# Editing a minibinder against a DUF4468 domain-containing protein

The target is a DUF4468 domain-containing protein from Bacteroidota.

Target sequence: MRIKLTILAVMLFTTVMAQKQINLTPEIKATLPKGLNAFDDKENKESINKMLSHGILPEAYRLSVIDFAYKKDNIIVRFFVGKSEWPADYMEEKTPKYNKLDTRHIKNNSYLILDYRTKTKAYYKIEVNDVKRKNVVTIEIEYNVFVNEEKKKAQNLMNELLESLKFK

Starting binder sequence: MKLPEYPFKSEREKMVYFIIEGLLEHAKTADDEERKAHYKRAMRLLTEVNDPEFQEYLRQLFRAYGVDV

The two are predicted to dock like this:
């Protein structure tokens, strides 16, 4: 009896201390890096309106499908379920001077990573591939292009996120 | 243009609502080409909603902006 109560207490305590997991799809889980906090409703509305005000409905991004938005300091992480309307290889082909495309393999999955930037912002756009379906999730990490520390933090967030992905 | 509050069932429902609302609001001051593009995107989102109650709520939002759907 005391051993069962101790195990239950440890499980409850461990659950409280665990990093938050989210289901990107029924088949794919991610563990959120520490300090990555969800946007509240006001922040989500402001983010959407800012994009629309700049005439940016990014073709590659399909603003209409943002499922989750998070931030850590000034770095923004967005998750999109499904195929990108602007595939990363197409973006690299159109402007190869400014768009760097890399392929990364982690465990049994591959990730197409586009490093691109605007005047003031830089992005890692990650197309997540499953063994059966390509581009089942798209991850965007936005950081300030002028701050080298933010690039390093964005890389660390990307690495943590990709290592955390669990596929059914 | 006064819709009652909707009891959103998920974060995805909220995001869909915010995007459609934003598209419709920006369409008010857009030129003809951009306005049509905003309406088309908002209508596409509406067709992806499977919950009939939420779909009807979004249709009311369109009507509040003077868009017949």
């Amino acid at each position: 009896m005391r051993i069962k109560l101790t195990i239950l207490a440890v499980m409850l305590f461990t659950t409280v201390m665990a990093q938050k997991q989210i289901n990107l799809t029924p088949e794919i889980k991610a563990t959120l890096p520490k300090g990555l906090n969800a946007f509240d409703d006001k922040e989500n509305k402001e983010s959407i309106n800012k994009m629309l005000s700049h005439g940016i409905l990014p073709e590659a991004y399909r603003l209409s499908v943002i499922d989750f938005a998070y931030k850590k300091d000034n770095i923004i992480v967005r998750f999109f379920v499904g195929k990108s309307e602007w595939p990363a290889d197409y973006m690299e082909e159109k402007t190869p001077k400014y768009n760097k495309l890399d392929t990364r393999h982690i465990k049994n999955n591959s990730y197409l990573i586009l490093d691109y930037r605007t005047k003031t912002k830089a992005y890692y756009k990650i197309e997540v591939n499953d063994v059966k379906r390509k581009n089942v999730v798209t991850i965007e990490i936005e950081y300030n292009v002028f701050v080298n520390e933010e690039k390093k933090k964005a890389q660390n967030l990307m690495n943590e996120l990709l290592e955390s992905l669990k596929f059914k | 243009m006064k819709l009652p509050e909707y009891p959103f069932k998920s974060e995805r429902e909220k995001m869909v609502y915010f995007i459609i609302e934003g598209l419709l609001e920006h369409a008010k001051t857009a030129d003809d080409e951009e306005r049509k593009a905003h309406y088309k995107r908002a209508m596409r989102l509406l067709t992806e909603v499977n919950d009939p109650e939420f779909q009807e709520y979004l249709r009311q939002l369109f009507r509040a902006y003077g868009v017949d759907v």

All structures here are predicted, and every binding outcome is computed from their interfaces rather than measured.

1. E11R/G22A, a pair of edits in the binder's first helix, ranks better than the starting design and becomes the running best. Glu11 lies near the like-charged target Asp41, whereas Arg11 hydrogen-bonds to the backbone of target Asp67 and rests against target Phe68. Ala22, a better helix former than glycine, adds a light touch on target Ile48. Elsewhere, binder Val16 meets target Val65, and binder Glu21 loses its salt bridge to target Lys45. Relief of charge repulsion may help, but neither edit can be credited alone.

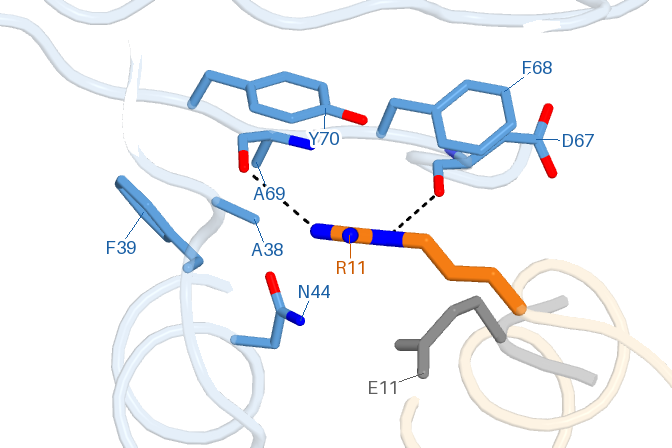
E11R is shown with the old side chain in gray, the new one in orange and target residues, including Asp67 and Phe68, in blue. Here and below, any dashes link polar atoms that lie close in one sampled model; a bond that most other predictions lack is treated as absent in the text.

2. F18H, in the first helix, ranks far worse than the running best and is dropped. Phe18 lies across Asp41, Asn44 and Lys45 on a helical part of the target, while the smaller, more polar histidine only grazes Asp41. Binder Arg11 also loses its hydrogen bond. The phenyl ring probably works by covering the hydrocarbon portions of these polar residues.

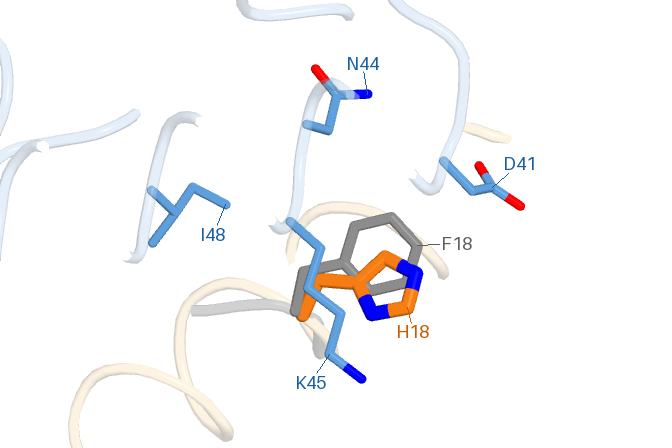
F18H is shown with target Asp41, Asn44, Lys45 and Ile48.

3. R11V ranks about the same as the running best, so Arg11 stays. Valine gives up the hydrogen bond to target Asp67 and the packing against target Phe68, leaving only a faint contact with Asp67. Those arginine contacts therefore seem dispensable, and avoiding a negative charge here may matter more.

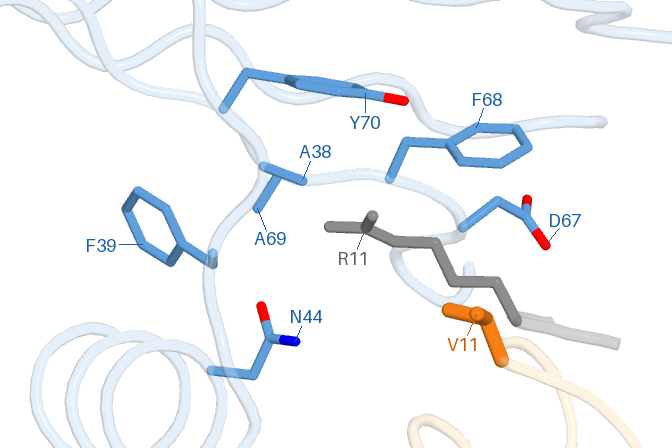
R11V appears beside target Asp67, Phe68 and Ala69.

4. I19T, in the first helix, is predicted to improve binding and joins the running best. Ile19 presses against target Ile48 and Val65, whereas threonine only brushes these two and Leu63. Meanwhile, binder Leu45 gains contact with target Val65. A smaller branched side chain may let the neighboring helix settle against the target.

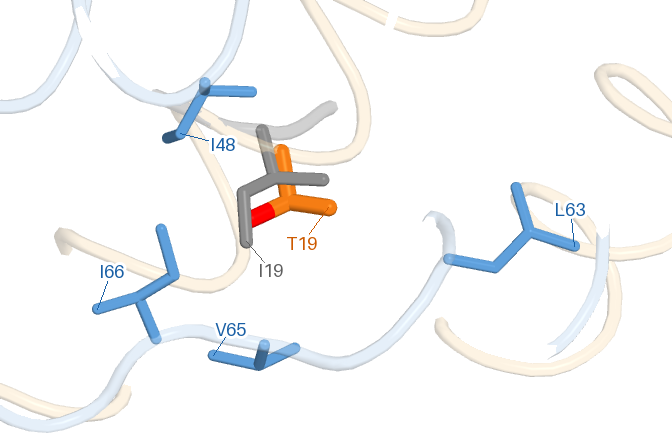
I19T is shown among target Ile48, Leu63, Val65 and Ile66.

5. R41F, in the second helix, leaves the ranking essentially unchanged and is not kept. Arg41 lies against target Leu63, hydrogen-bonds to its backbone and forms a salt bridge with target Glu85. Phenylalanine instead sits on Ala60 and Ser64 of the target loop, and this packing plausibly offsets the lost polar contacts.

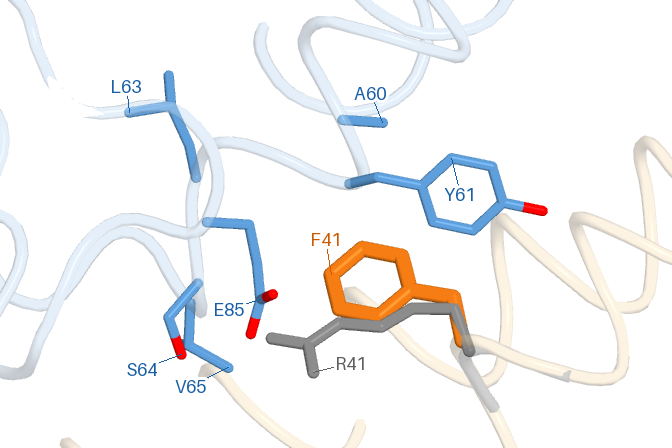
R41F is shown with target Ala60, Leu63, Ser64 and Glu85.

6. F18E brings a large predicted loss and is discarded. The ring that covers target Asp41, Asn44 and Lys45 is gone, and the binder can no longer be placed reliably, so no new contacts can be read. Glutamate probably sacrifices packing, as histidine does, and may also repel Asp41.

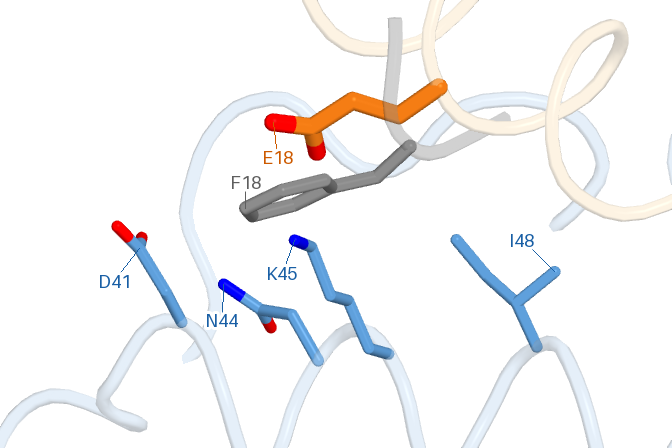
F18E appears with target Asp41, Asn44, Lys45 and Ile48.

7. With R41K, the design ranks about level with the running best, which retains arginine. Lysine preserves the hydrogen bond to the backbone of target Leu63 but loses the packing on that residue and the salt bridge to target Glu85. At this stage, those two contacts appear to add little.

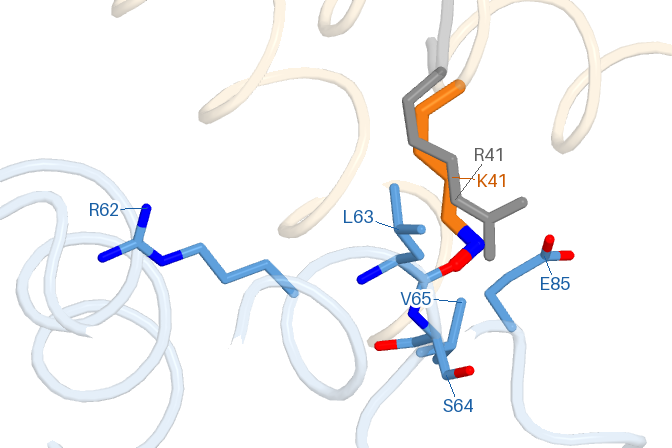
R41K is shown near target Leu63, Ser64 and Glu85.

8. H38Y, in the second helix, ranks higher and is carried forward. His38 scarcely reaches target Leu52, but the larger tyrosine ring lies against both Leu52 and Ala60. Binder Arg41 also picks up a contact with target Tyr61. The predicted gain likely comes from fuller coverage of the nonpolar surface between the target's helix and loop.

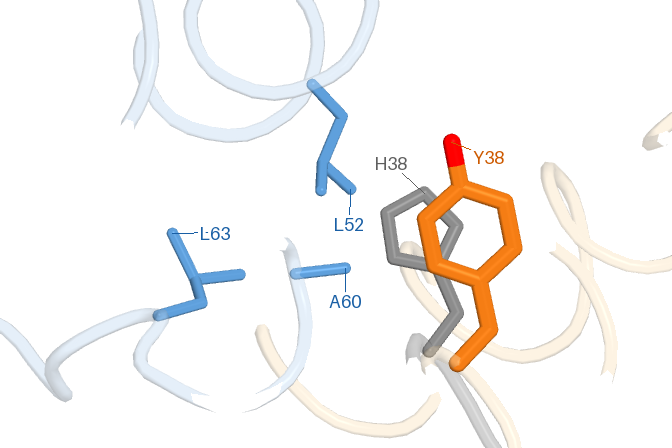
H38Y is shown with target Leu52, Ala60 and Leu63.

9. R11F is predicted to impair binding, and Arg11 remains. Phenylalanine leans on target Asp67 without the backbone hydrogen bond or the contact with target Phe68, and binder Arg12 loses its packing against target Val65. Since valine is tolerated without the arginine contacts, the likelier problem is a bulky ring disturbing its neighbors.

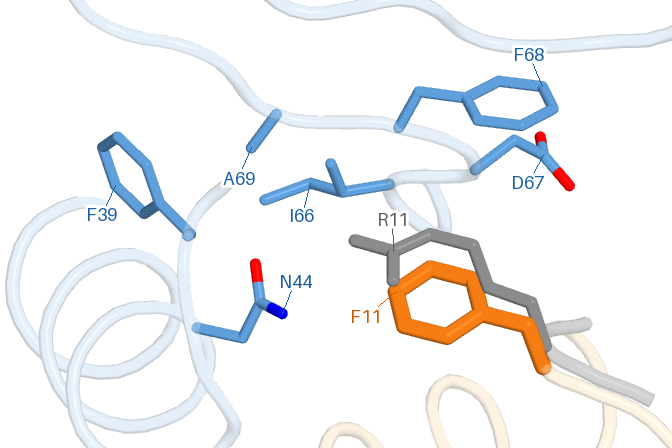
R11F appears beside target Ile66, Asp67 and Phe68.

10. R41F, now made with Tyr38 in place, ranks lower and is set aside. Phenylalanine contacts target Leu63 and Ser64 but gives up the Tyr61 packing, the Leu63 backbone hydrogen bond and the Glu85 salt bridge. Binder Thr19 and Leu23 also lose their packing on target Leu63. The same edit is neutral in design 5, where the ring reaches target Ala60. Tyr38 now covers that residue, which may remove the compensation.

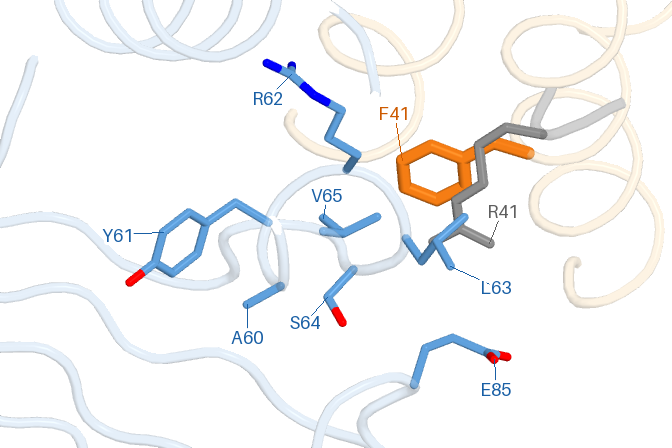
R41F is shown with target Ala60, Tyr61, Leu63, Ser64 and Glu85.

11. F18E, applied to the current running best, ranks far lower and is rejected. Phe18 rests on target Asp41 and Lys45, and with glutamate there is again no dependable model of the complex. The added packing from binder Tyr38 apparently cannot make up for this edit.

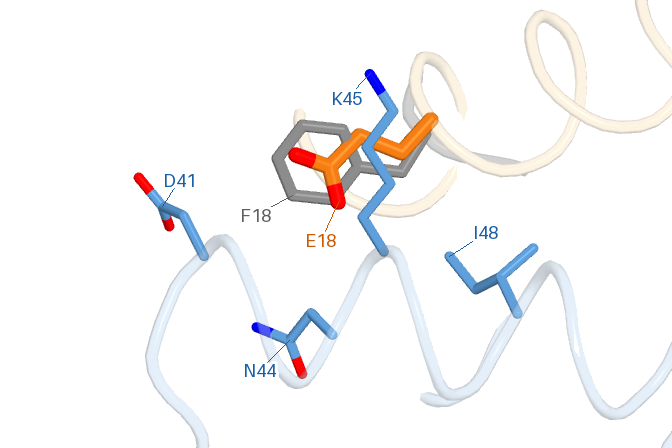
Target Asp41, Asn44, Lys45 and Ile48 are drawn around F18E.

12. M1G, in the loop at the binder's N terminus, makes no appreciable difference to the ranking and is not adopted. Neither residue holds a steady contact with the target, which fits the result. A contact appears elsewhere between binder Glu33 and target Leu57, without evident benefit.

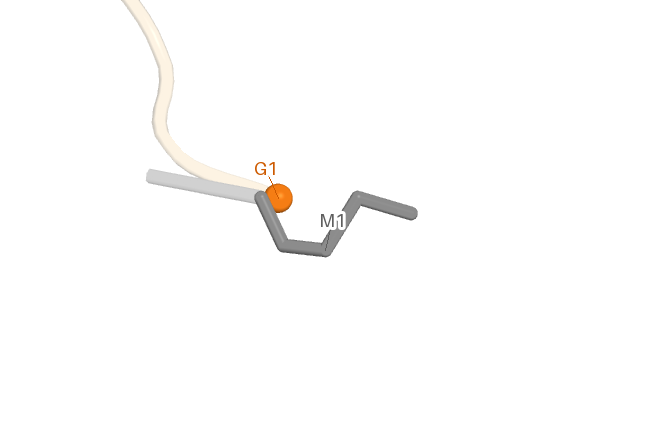
M1G is shown with no target residue near enough to draw.

13. L45Q, in the second helix, gives a predicted loss, so leucine stays. Leu45 sits against target Val65, which glutamine only skims, and the salt bridge from binder Arg41 to target Glu85 disappears. A polar amide is probably a poor partner for this hydrophobic loop residue.

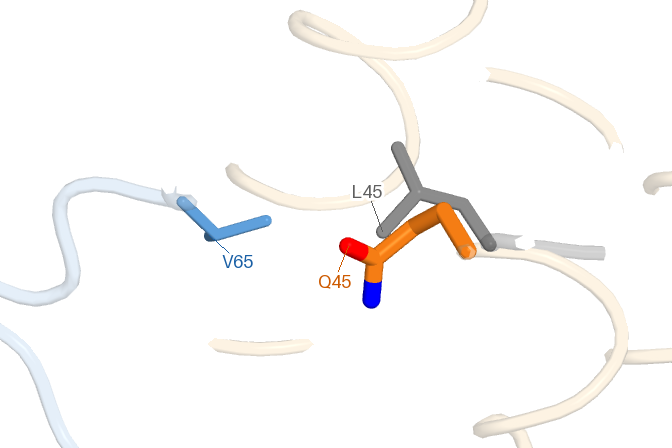
L45Q is shown beside target Val65.

14. T19S ranks worse and is not retained. In the running best, Thr19 now fits against target Leu63 and Val65. Serine, lacking the methyl group, makes only glancing contacts with target Ile48 and Val65, and binder Leu23 loses its packing on target Leu63. Together with design 4, this suggests a preferred size, with isoleucine too large and serine too small.

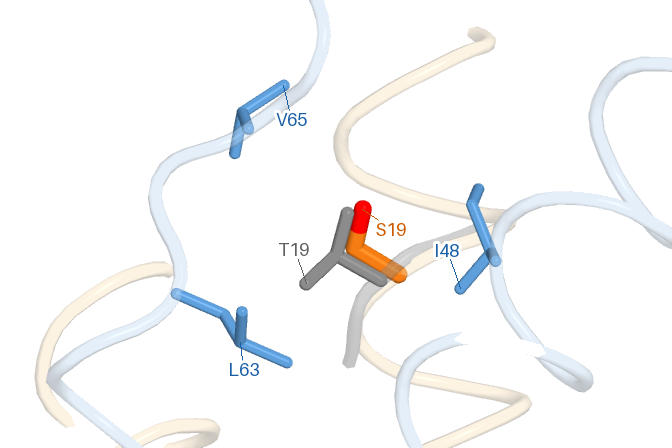
T19S appears among target Ile48, Leu63 and Val65.

15. E13Q/R41F is predicted to impair binding, and neither edit is kept. Position 13, in the first helix, has no lasting target contact before or after. Phe41 trades arginine's contacts with target Tyr61, Leu63 and Glu85 for a light touch on Ser64. Binder Thr19 and Leu23 lose packing on the target loop, although Tyr38 gains a hydrogen bond to the backbone of target Leu52. Design 10 shows that R41F alone is enough to lower the ranking.

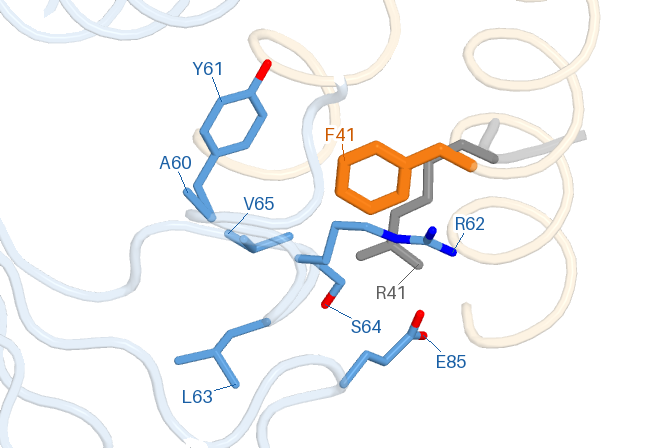
R41F is drawn with target Tyr61, Leu63, Ser64 and Glu85.

16. F18E/A64L ranks far worse, leaving the running best unchanged. Binder Ala64, in the third helix, has no steady target contact, while Phe18 covers target Asp41 and Lys45. The edited binder's placement is too uncertain to interpret. F18E alone produces a large predicted loss, so little can be learned about Leu64 except that it offers no rescue.

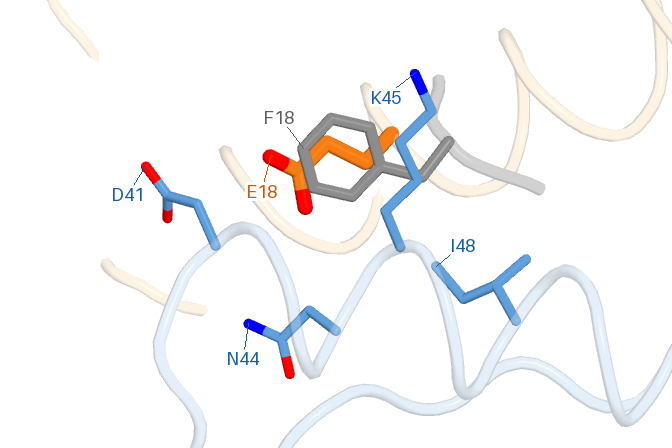
F18E is shown near target Asp41, Asn44, Lys45 and Ile48.

17. F18E/R41F produces a large predicted loss and is discarded. The pair removes both the ring on target Asp41 and Lys45 and the arginine that engages target Tyr61, Leu63 and Glu85, and no reliable bound arrangement emerges. Each edit ranks lower alone on this running best, and the severity here resembles that of F18E.

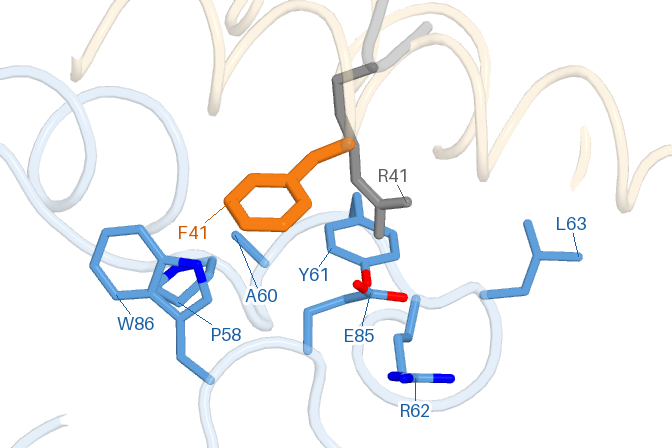
R41F appears with target Ala60, Tyr61, Leu63, Glu85 and Trp86.

The best design overall is design 8, which carries E11R/I19T/G22A/H38Y. It ranks far better than the starting design, and its interface is predicted with confidence.

Final binder sequence: MKLPEYPFKSRREKMVYFTIEALLEHAKTADDEERKAYYKRAMRLLTEVNDPEFQEYLRQLFRAYGVDV

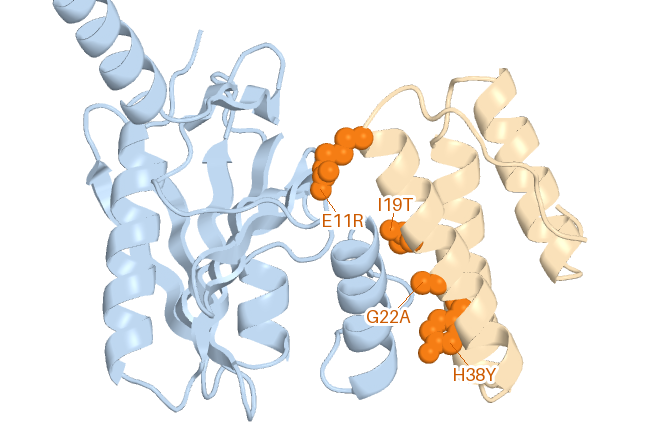
The final complex is shown with the target in pale blue, the binder in pale orange and the side chains that differ from the start as orange spheres.

The predictions favor a binder whose first two helices cover both the target's helical face, from Asp41 to Ser53, and its loop from Ala60 to Ile66. On the helical face, they favor phenylalanine at binder position 18, over target Asp41 and Lys45, and tyrosine at 38, spanning from target Leu52 to Ala60. Along the loop, they favor a small branched threonine at 19 against target Leu63 and Val65, and a hydrophobic leucine at 45 against Val65. With Tyr38 present, arginine is preferred to phenylalanine at 41, where it reaches the loop backbone and target Glu85.

Binder Arg12 and Lys14 form salt bridges to target Asp67 and Asp41, and binder Arg44 pairs with target Glu85. Binder Met15, Val16, Leu23 and His26 add packing. None of these supporting positions is tested by an edit. Position 11 accepts arginine or valine, and Ala22 is supported only as part of a pair.

The predictions argue most strongly against histidine or glutamate at binder position 18. They also disfavor phenylalanine at 11, isoleucine or serine at 19, glutamine at 45, and phenylalanine at 41 alongside Tyr38.